Client: What chemical problem does this site on bacterial acylphosphatase pose?

Consultant: Its helix and strands mix nonpolar side chains with lysines and glutamates. A binder has to bury greasy surface while leaving those charges a partner or access to water.

Client: The target is: MSKENLKHLTVKIYGRVQGINFRSSAREEAENLNIKGFVRNERDDSVLIEAEGTKENLEELLAWCKKGPLRAEVERVEIEEKDIVGYKNFEIQYS

My starting nanobody is: EVQLVESGGGVVQPGGSLRLSCVASRIDVANSVMAWYRQTPGNQRDWLATIVTPDFNIYADSVKGRFTVSRDNAKNTVYLQMNSLRPEDTALYYCRDDNYAYWGQGTLVTVSS

The predicted pose of the binder on its target:
């Protein structure tokens, strides 16, 4: 059933990815794709995204993450599937 | 050390097809995020497609509908099926393990009439 065909991906994005509007751009992409979860900067200079959505929409978000916003230099993306949490929105976390 | 060895490149006419192979050692492609990139002289490597665990497949817009990734876990091999090839697909094609940034040596694809 389409509303219960949700999947959860944990995505860590490495490279020149902080301080260039990655988080705000990711939220815009996620909202356009009806993806719930959050994005935040990590202490190791990566960006973490927790994303819940349909397989097709998650695939589109991941394709975007391979490029990132204009100033990003994405070097590596780590992806792991996890159990559904049930996020209601897509948020930027700052801590 | 991880080794990725691409093969299957060659010369093909526009509209033709090729299948590239990437044989991996010392990693298990079933549990890896494997990707294909290509590079033309003087340009950065362009991401084309990624197969992830479990079988998520993602594609750059430039190749969506024409290229398909797949894997054969028993052979520890990832494939890139390229259909409807165009002259602009001429490039050196690389396999990569995106989690650890390991690259293969590349295989040349030339599309010309």
């Amino acid at each position: 059933m389409s509303k219960e065909n949700l999947k959860h991906l944990t995505v860590k994005i490495y490279g020149r990815v902080q301080g260039i509007n990655f988080r705000s751009s990711a939220r815009e992409e996620a909202e356009n794709l009806n993806i719930k979860g959050f994005v935040r900067n990590e202490r190791d200079d990566s960006v973490l995204i927790e994303a819940e959505g349909t397989k097709e929409n998650l695939e589109e978000l991941l394709a975007w993450c391979k490029k990132g916003p204009l100033r990003a230099e994405v070097e590596r993306v780590e992806i792991e599937e996890k159990d559904i949490v049930g996020y209601k929105n897509f948020e930027i976390q700052y801590s | 050390e991880v080794q990725l060895v691409e093969s299957g490149g060659g010369v093909v006419q526009p509209g033709g097809s090729l299948r590239l192979s990437c044989v991996a050692s010392r990693i298990d492609v079933a549990n890896s995020v494997m990707a294909w990139y290509r590079q033309t002289p003087g340009n950065q490597r362009d991401w084309l497609a990624t197969i992830v665990t479990p079988d998520f497949n993602i594609y750059a817009d430039s190749v969506k509908g024409r290229f398909t990734v797949s894997r054969d876990n028993a052979k520890n091999t990832v494939y890139l099926q390229m259909n409807s090839l165009r002259p602009e697909d001429t490039a050196l094609y690389y396999c990569r393990d995106d989690n650890y940034a390991y690259w293969g040596q590349g295989t040349l694809v030339t599309v010309s009439s």

Consultant: All structures and binding effects here are computed, not measured. Numbering is sequential along each chain, rather than by antibody convention. Each step modifies the best design so far, the reference.

Client: Does the nanobody bind better with V52H and F56W in CDR2?

Consultant: Yes, predicted binding is better, and both carry forward. H52 keeps valine's contact with target I79 and adds V77. W56, like phenylalanine, lies against target K7, L9, K55, L58 and E59, but also reaches I79 and hydrogen-bonds to E81. Larger rings with polar nitrogens plausibly suit this mixed surface, though some contacts elsewhere disappear and neither replacement is tested alone.

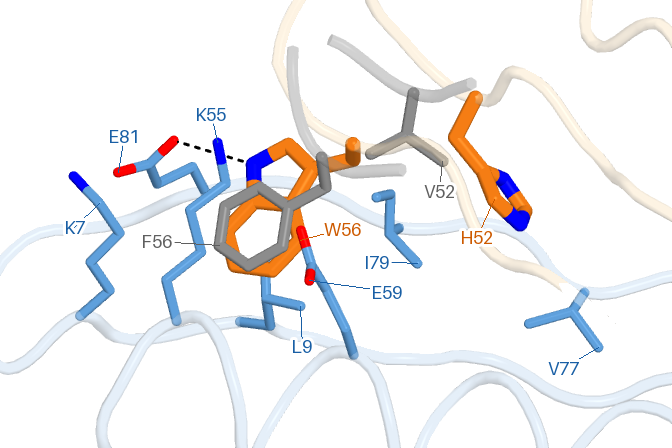
V52H and F56W near target V77, I79 and E81, with old side chains gray, new ones orange and target residues blue. Each close-up shows one of several predicted models, with close polar atoms joined by dashes; the discussion ignores those that don't recur across predictions.

Client: How does H52I change binding?

Consultant: It erodes predicted binding, so H52 stays. Isoleucine keeps target I79 and trades V77 for L9. The binder shifts, and its W56 loses the I79 contact and E81 hydrogen bond, suggesting that histidine helps seat the tryptophan.

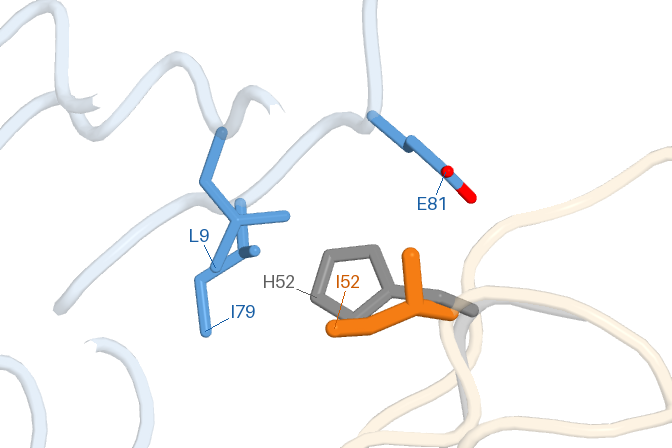
H52I near target L9, I79 and E81, with the old binder overlaid on the new pose.

Client: Assume T53S in CDR2. Is binding predicted to drop?

Consultant: No, it should stay level, and the reference stands. Neither side chain keeps contact with the target, so threonine's methyl group seems dispensable.

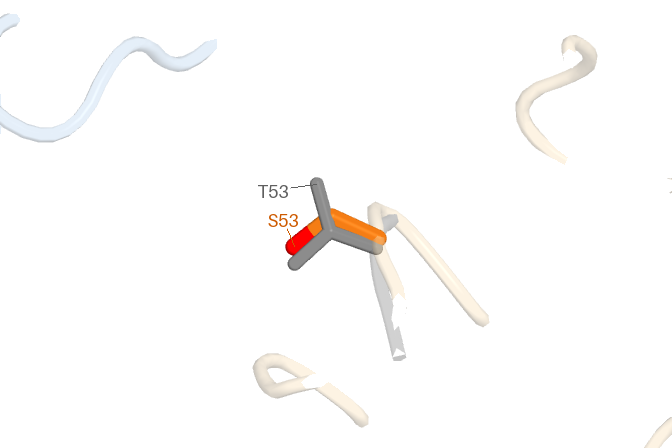
T53S, with no target residue near enough to draw.

Client: Would W56Y with I58Y, both in CDR2, be preferred?

Consultant: No, the reference is predicted to bind far better. The variant has no reliable placement. Tyrosine may not reproduce W56's broad contacts, or may disturb I58's fit against target E59, L62 and K66; this step cannot tell which.

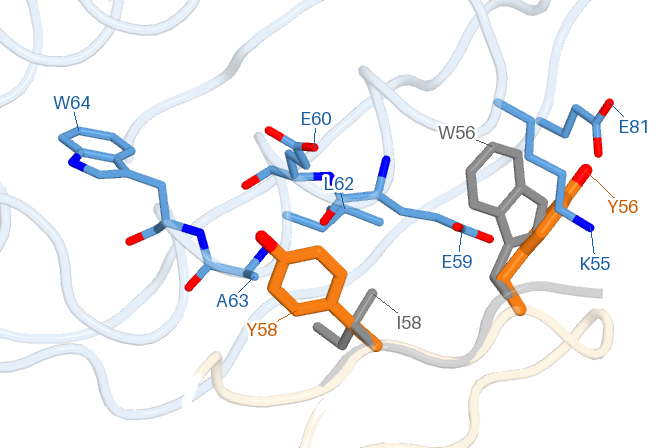
W56Y and I58Y overlaid on the reference pose, near target K55, E59, L62 and E81.

Client: Is binding lower or higher after I58K?

Consultant: Far lower in the prediction, with no dependable bound arrangement. Lysine puts a charge where isoleucine covers target L62, near K66, which is probably costly.

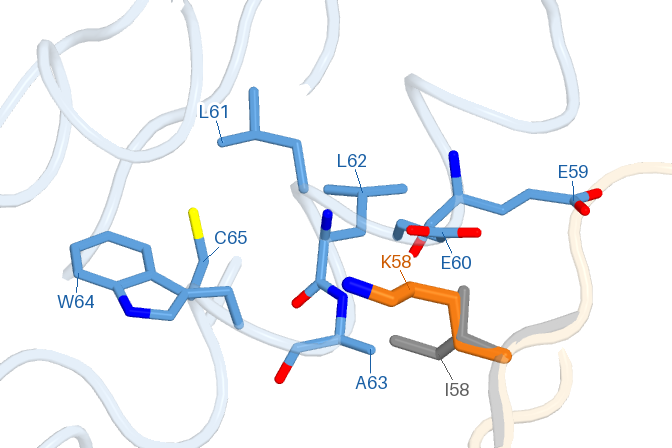
I58K overlaid on the reference pose, near target E59, L62 and A63.

Client: Does it bind better with D55N, W56R and I58P in CDR2?

Consultant: No, it is predicted to be far worse. No convincing complex emerges. The binder loses a charge beside target K55, its large aromatic ring and isoleucine's packing, while proline constrains the backbone. Any of these could matter.

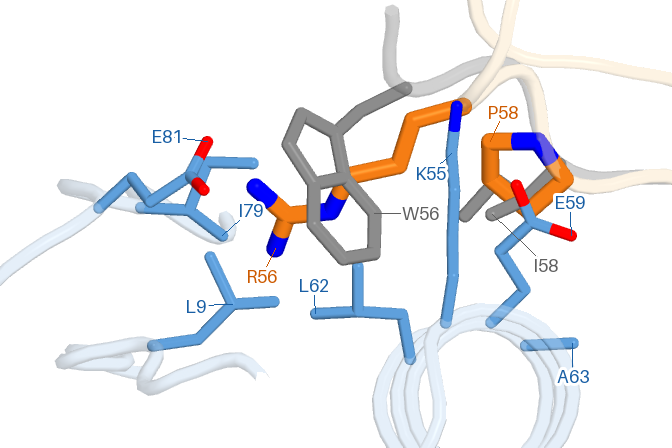
W56R and I58P overlaid on the reference pose, near target L9, L62 and I79.

Client: What do Y59F in CDR2 and N99L in CDR3 do?

Consultant: They leave predicted binding as is, and neither is kept. Either ring only grazes target A63, and leucine brushes R76 and E78 where asparagine brushes R76. Binder Y37 gains a hydrogen bond to target K66, without evident benefit.

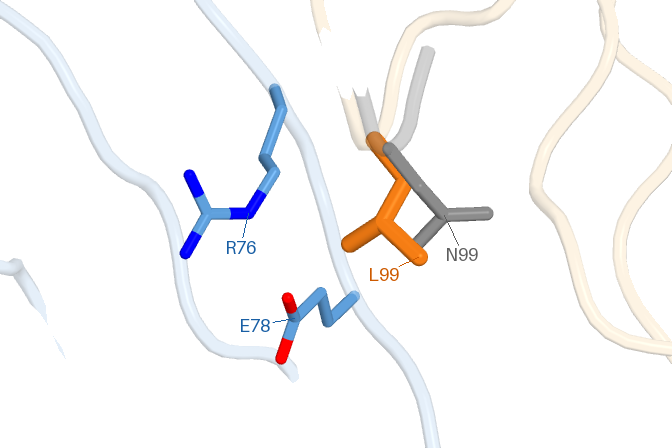
N99L beside target R76 and E78.

Client: Suppose CDR2 gets T50Q and W56H. Does binding drop?

Consultant: Yes, it is predicted to drop steeply, and the placement becomes uncertain. Histidine may be too small to span tryptophan's patch, though lengthening T50, which just reaches target K66, could also cause crowding.

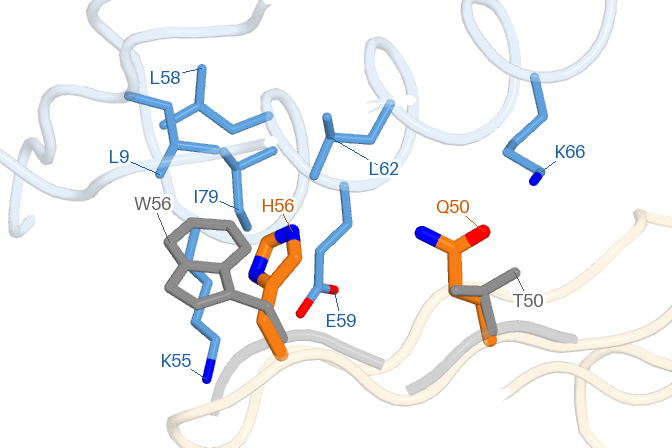
T50Q and W56H overlaid on the reference pose, near target L9, L58 and K66.

Client: Would I58Q with Y59T be preferred over the reference?

Consultant: No, modelled binding is far worse. Q58 touches target L62 and A63 and hydrogen-bonds to L62's backbone, but loses isoleucine's packing against E59 and K66. Binder residue 59 still only skims A63. Hydrogen bonds gained here and elsewhere may not repay taking a polar amide out of water, although losing tyrosine could contribute.

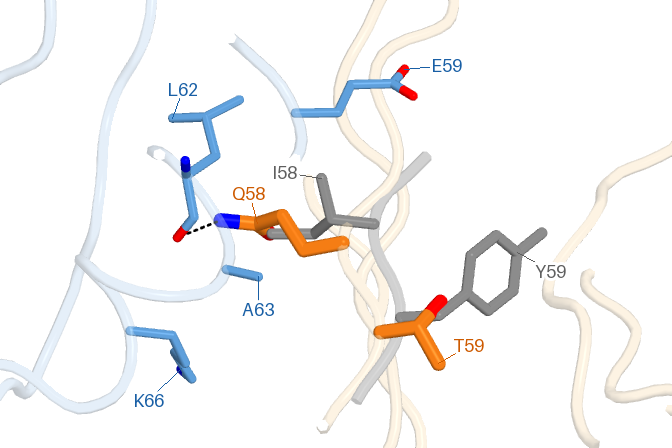
I58Q and Y59T near target E59, L62, A63 and K66.

Client: Is binding lower or higher after R96M in CDR3?

Consultant: Lower, as computed, so R96 stays. Arginine lightly touches target E75, while methionine makes no lasting contact. Lost charge attraction is possible, but so faint a contact explains little.

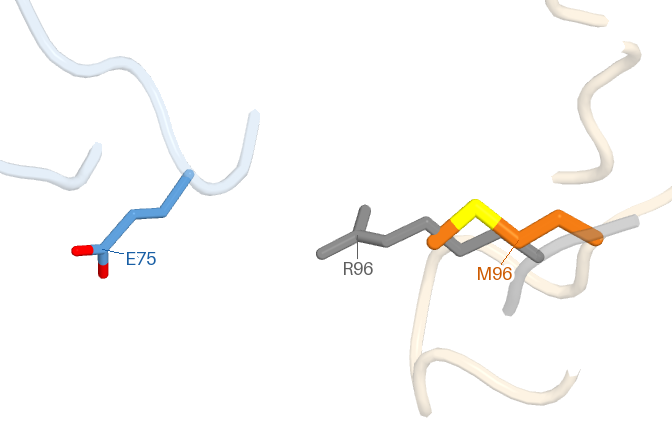
R96M near target E75.

Client: Does it bind better with V33I, N57R and Y100S, one in each CDR?

Consultant: Yes, predicted binding improves, and all three join the reference. I33 rests against target E78, where valine has no steady contact. Binder residue 57 still grazes E59, and residue 100 remains unengaged. Binder Y37 also gains a hydrogen bond to K66, and W56 packs against E81. Isoleucine's extra reach may help, but its share is not isolated.

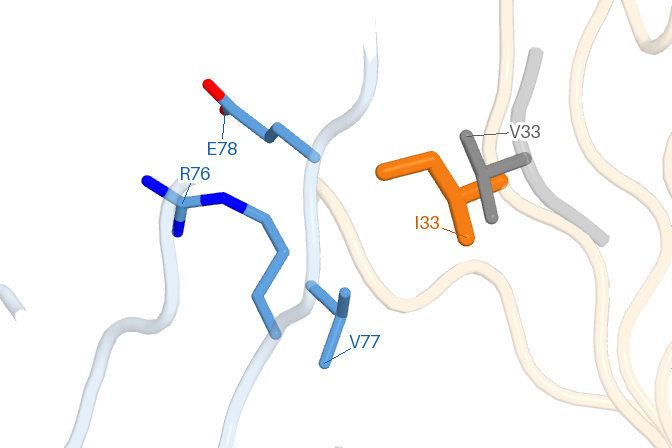
V33I beside target R76, V77 and E78.

Client: How does N99D change binding?

Consultant: It weakens modelled binding and is dropped. Asparagine brushes target R76 and E78, aspartate only R76. Repulsion from E78 may outweigh attraction to R76.

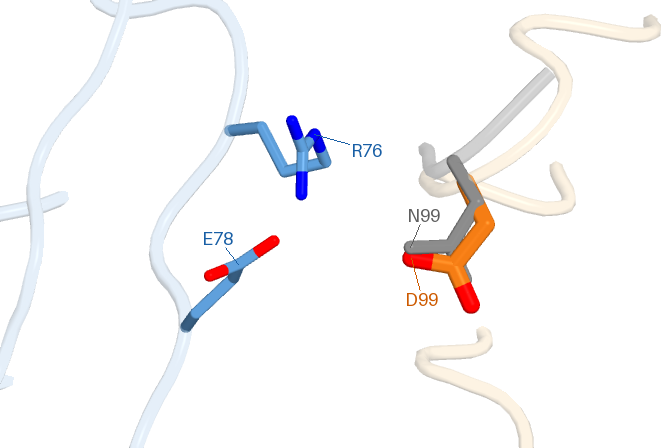
N99D near target R76 and E78.

Client: Assume H52I, W56F and R57I together. Is a drop predicted?

Consultant: Yes, a large one, with no trustworthy pose. Phenylalanine cannot make W56's hydrogen bond to target E81, and H52I, beside I79, is already unfavorable alone. R57's light contact with E59 makes it a less obvious cause.

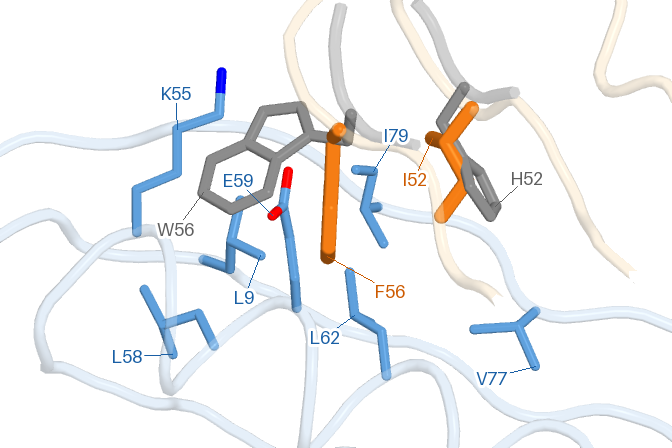
H52I and W56F overlaid on the reference pose, near target L9, V77 and I79.

Client: Would I33L with W56F be preferred?

Consultant: No, the reference is expected to bind far better. The variant cannot be placed with confidence. Leucine reshapes the side chain meeting target E78, and phenylalanine removes the donor to E81. Since the starting design docks with F56, that loss may not be the whole explanation.

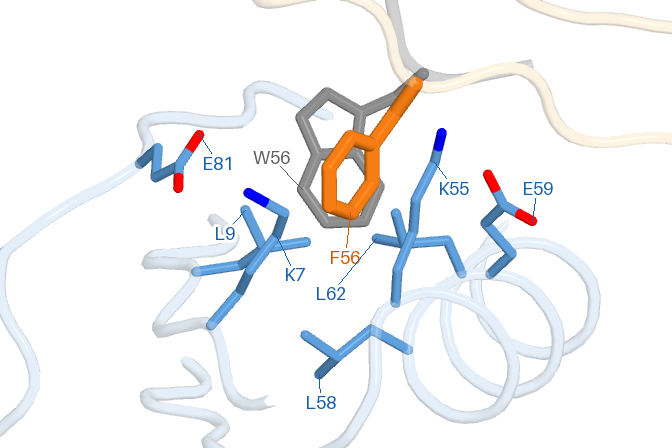
W56F among target K7, L9, L58 and E81.

Client: Lower or higher after T53K?

Consultant: Neither; the prediction is essentially the same, so T53 stays. Both residues hardly reach target I79. Binder N99 gains a hydrogen bond to R76, and binder R96 no longer sits close to the like-charged K66, without net gain.

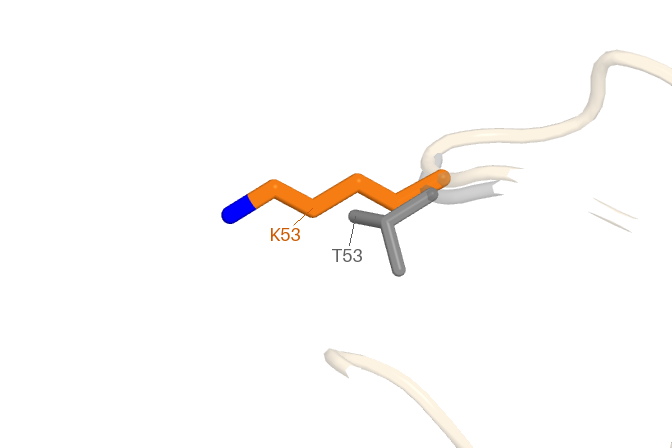
T53K, with no target residue close enough to show.

Client: Does it bind better with I58Y alone?

Consultant: Yes, better by prediction, and this becomes the reference. Tyrosine keeps isoleucine's contacts with target L62 and A63 and gives up E59. Its flat ring may cover that nonpolar patch better. This points to W56Y as the likelier problem in their earlier pairing, though the background differs.

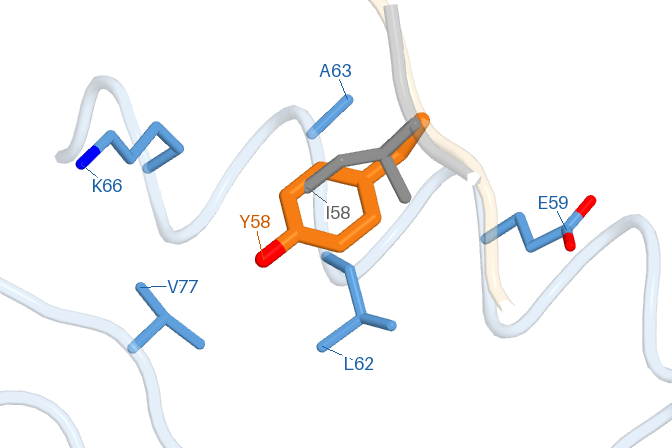
I58Y near target E59, L62, A63 and K66.

Client: What does D55S do to binding?

Consultant: It sharply erodes predicted binding, leaving no credible pose. D55 makes a backbone hydrogen bond and a salt bridge with target K55. Serine cannot supply the charge, so that pairing appears important.

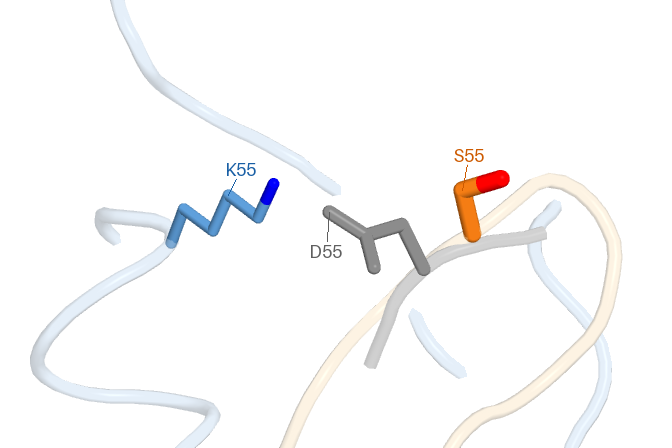
D55S beside target K55.

Client: Which design is best overall?

Consultant: The one carrying V33I, V52H, F56W, N57R, I58Y and Y100S. It is predicted to bind far better than the start, with a confidently modelled interface.

Its sequence is: EVQLVESGGGVVQPGGSLRLSCVASRIDVANSIMAWYRQTPGNQRDWLATIHTPDWRYYADSVKGRFTVSRDNAKNTVYLQMNSLRPEDTALYYCRDDNSAYWGQGTLVTVSS

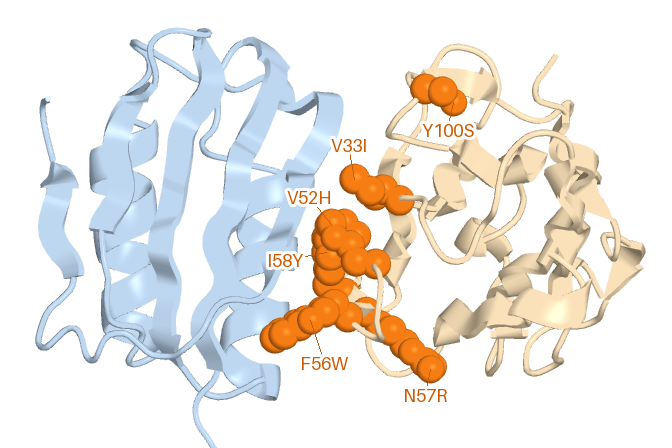
The final complex, target pale blue and binder pale orange, with side chains that differ from the start as orange spheres.

Client: What does this target want from a binder?

Consultant: The predictions favor an interface built on CDR2: tryptophan at 56 to cover target L9, L58 and I79 and donate to E81, tyrosine at 58 over L62 and A63, histidine at 52 against I79 and the V77 backbone, and aspartate at 55 paired with K55.

Around that core, binder I33 meets target R76 and E78, and framework W47 lies against the helix. Binder Y37 and D98 engage target K66, and binder K64 pairs with E60, although no step tests those positions or W47.

The predictions favor keeping binder R96 and avoiding lysine at 58, isoleucine at 52, serine at 55 and aspartate at 99. Replacing W56, or putting glutamine or proline at 58, also looks unfavorable, though that evidence comes from combined replacements.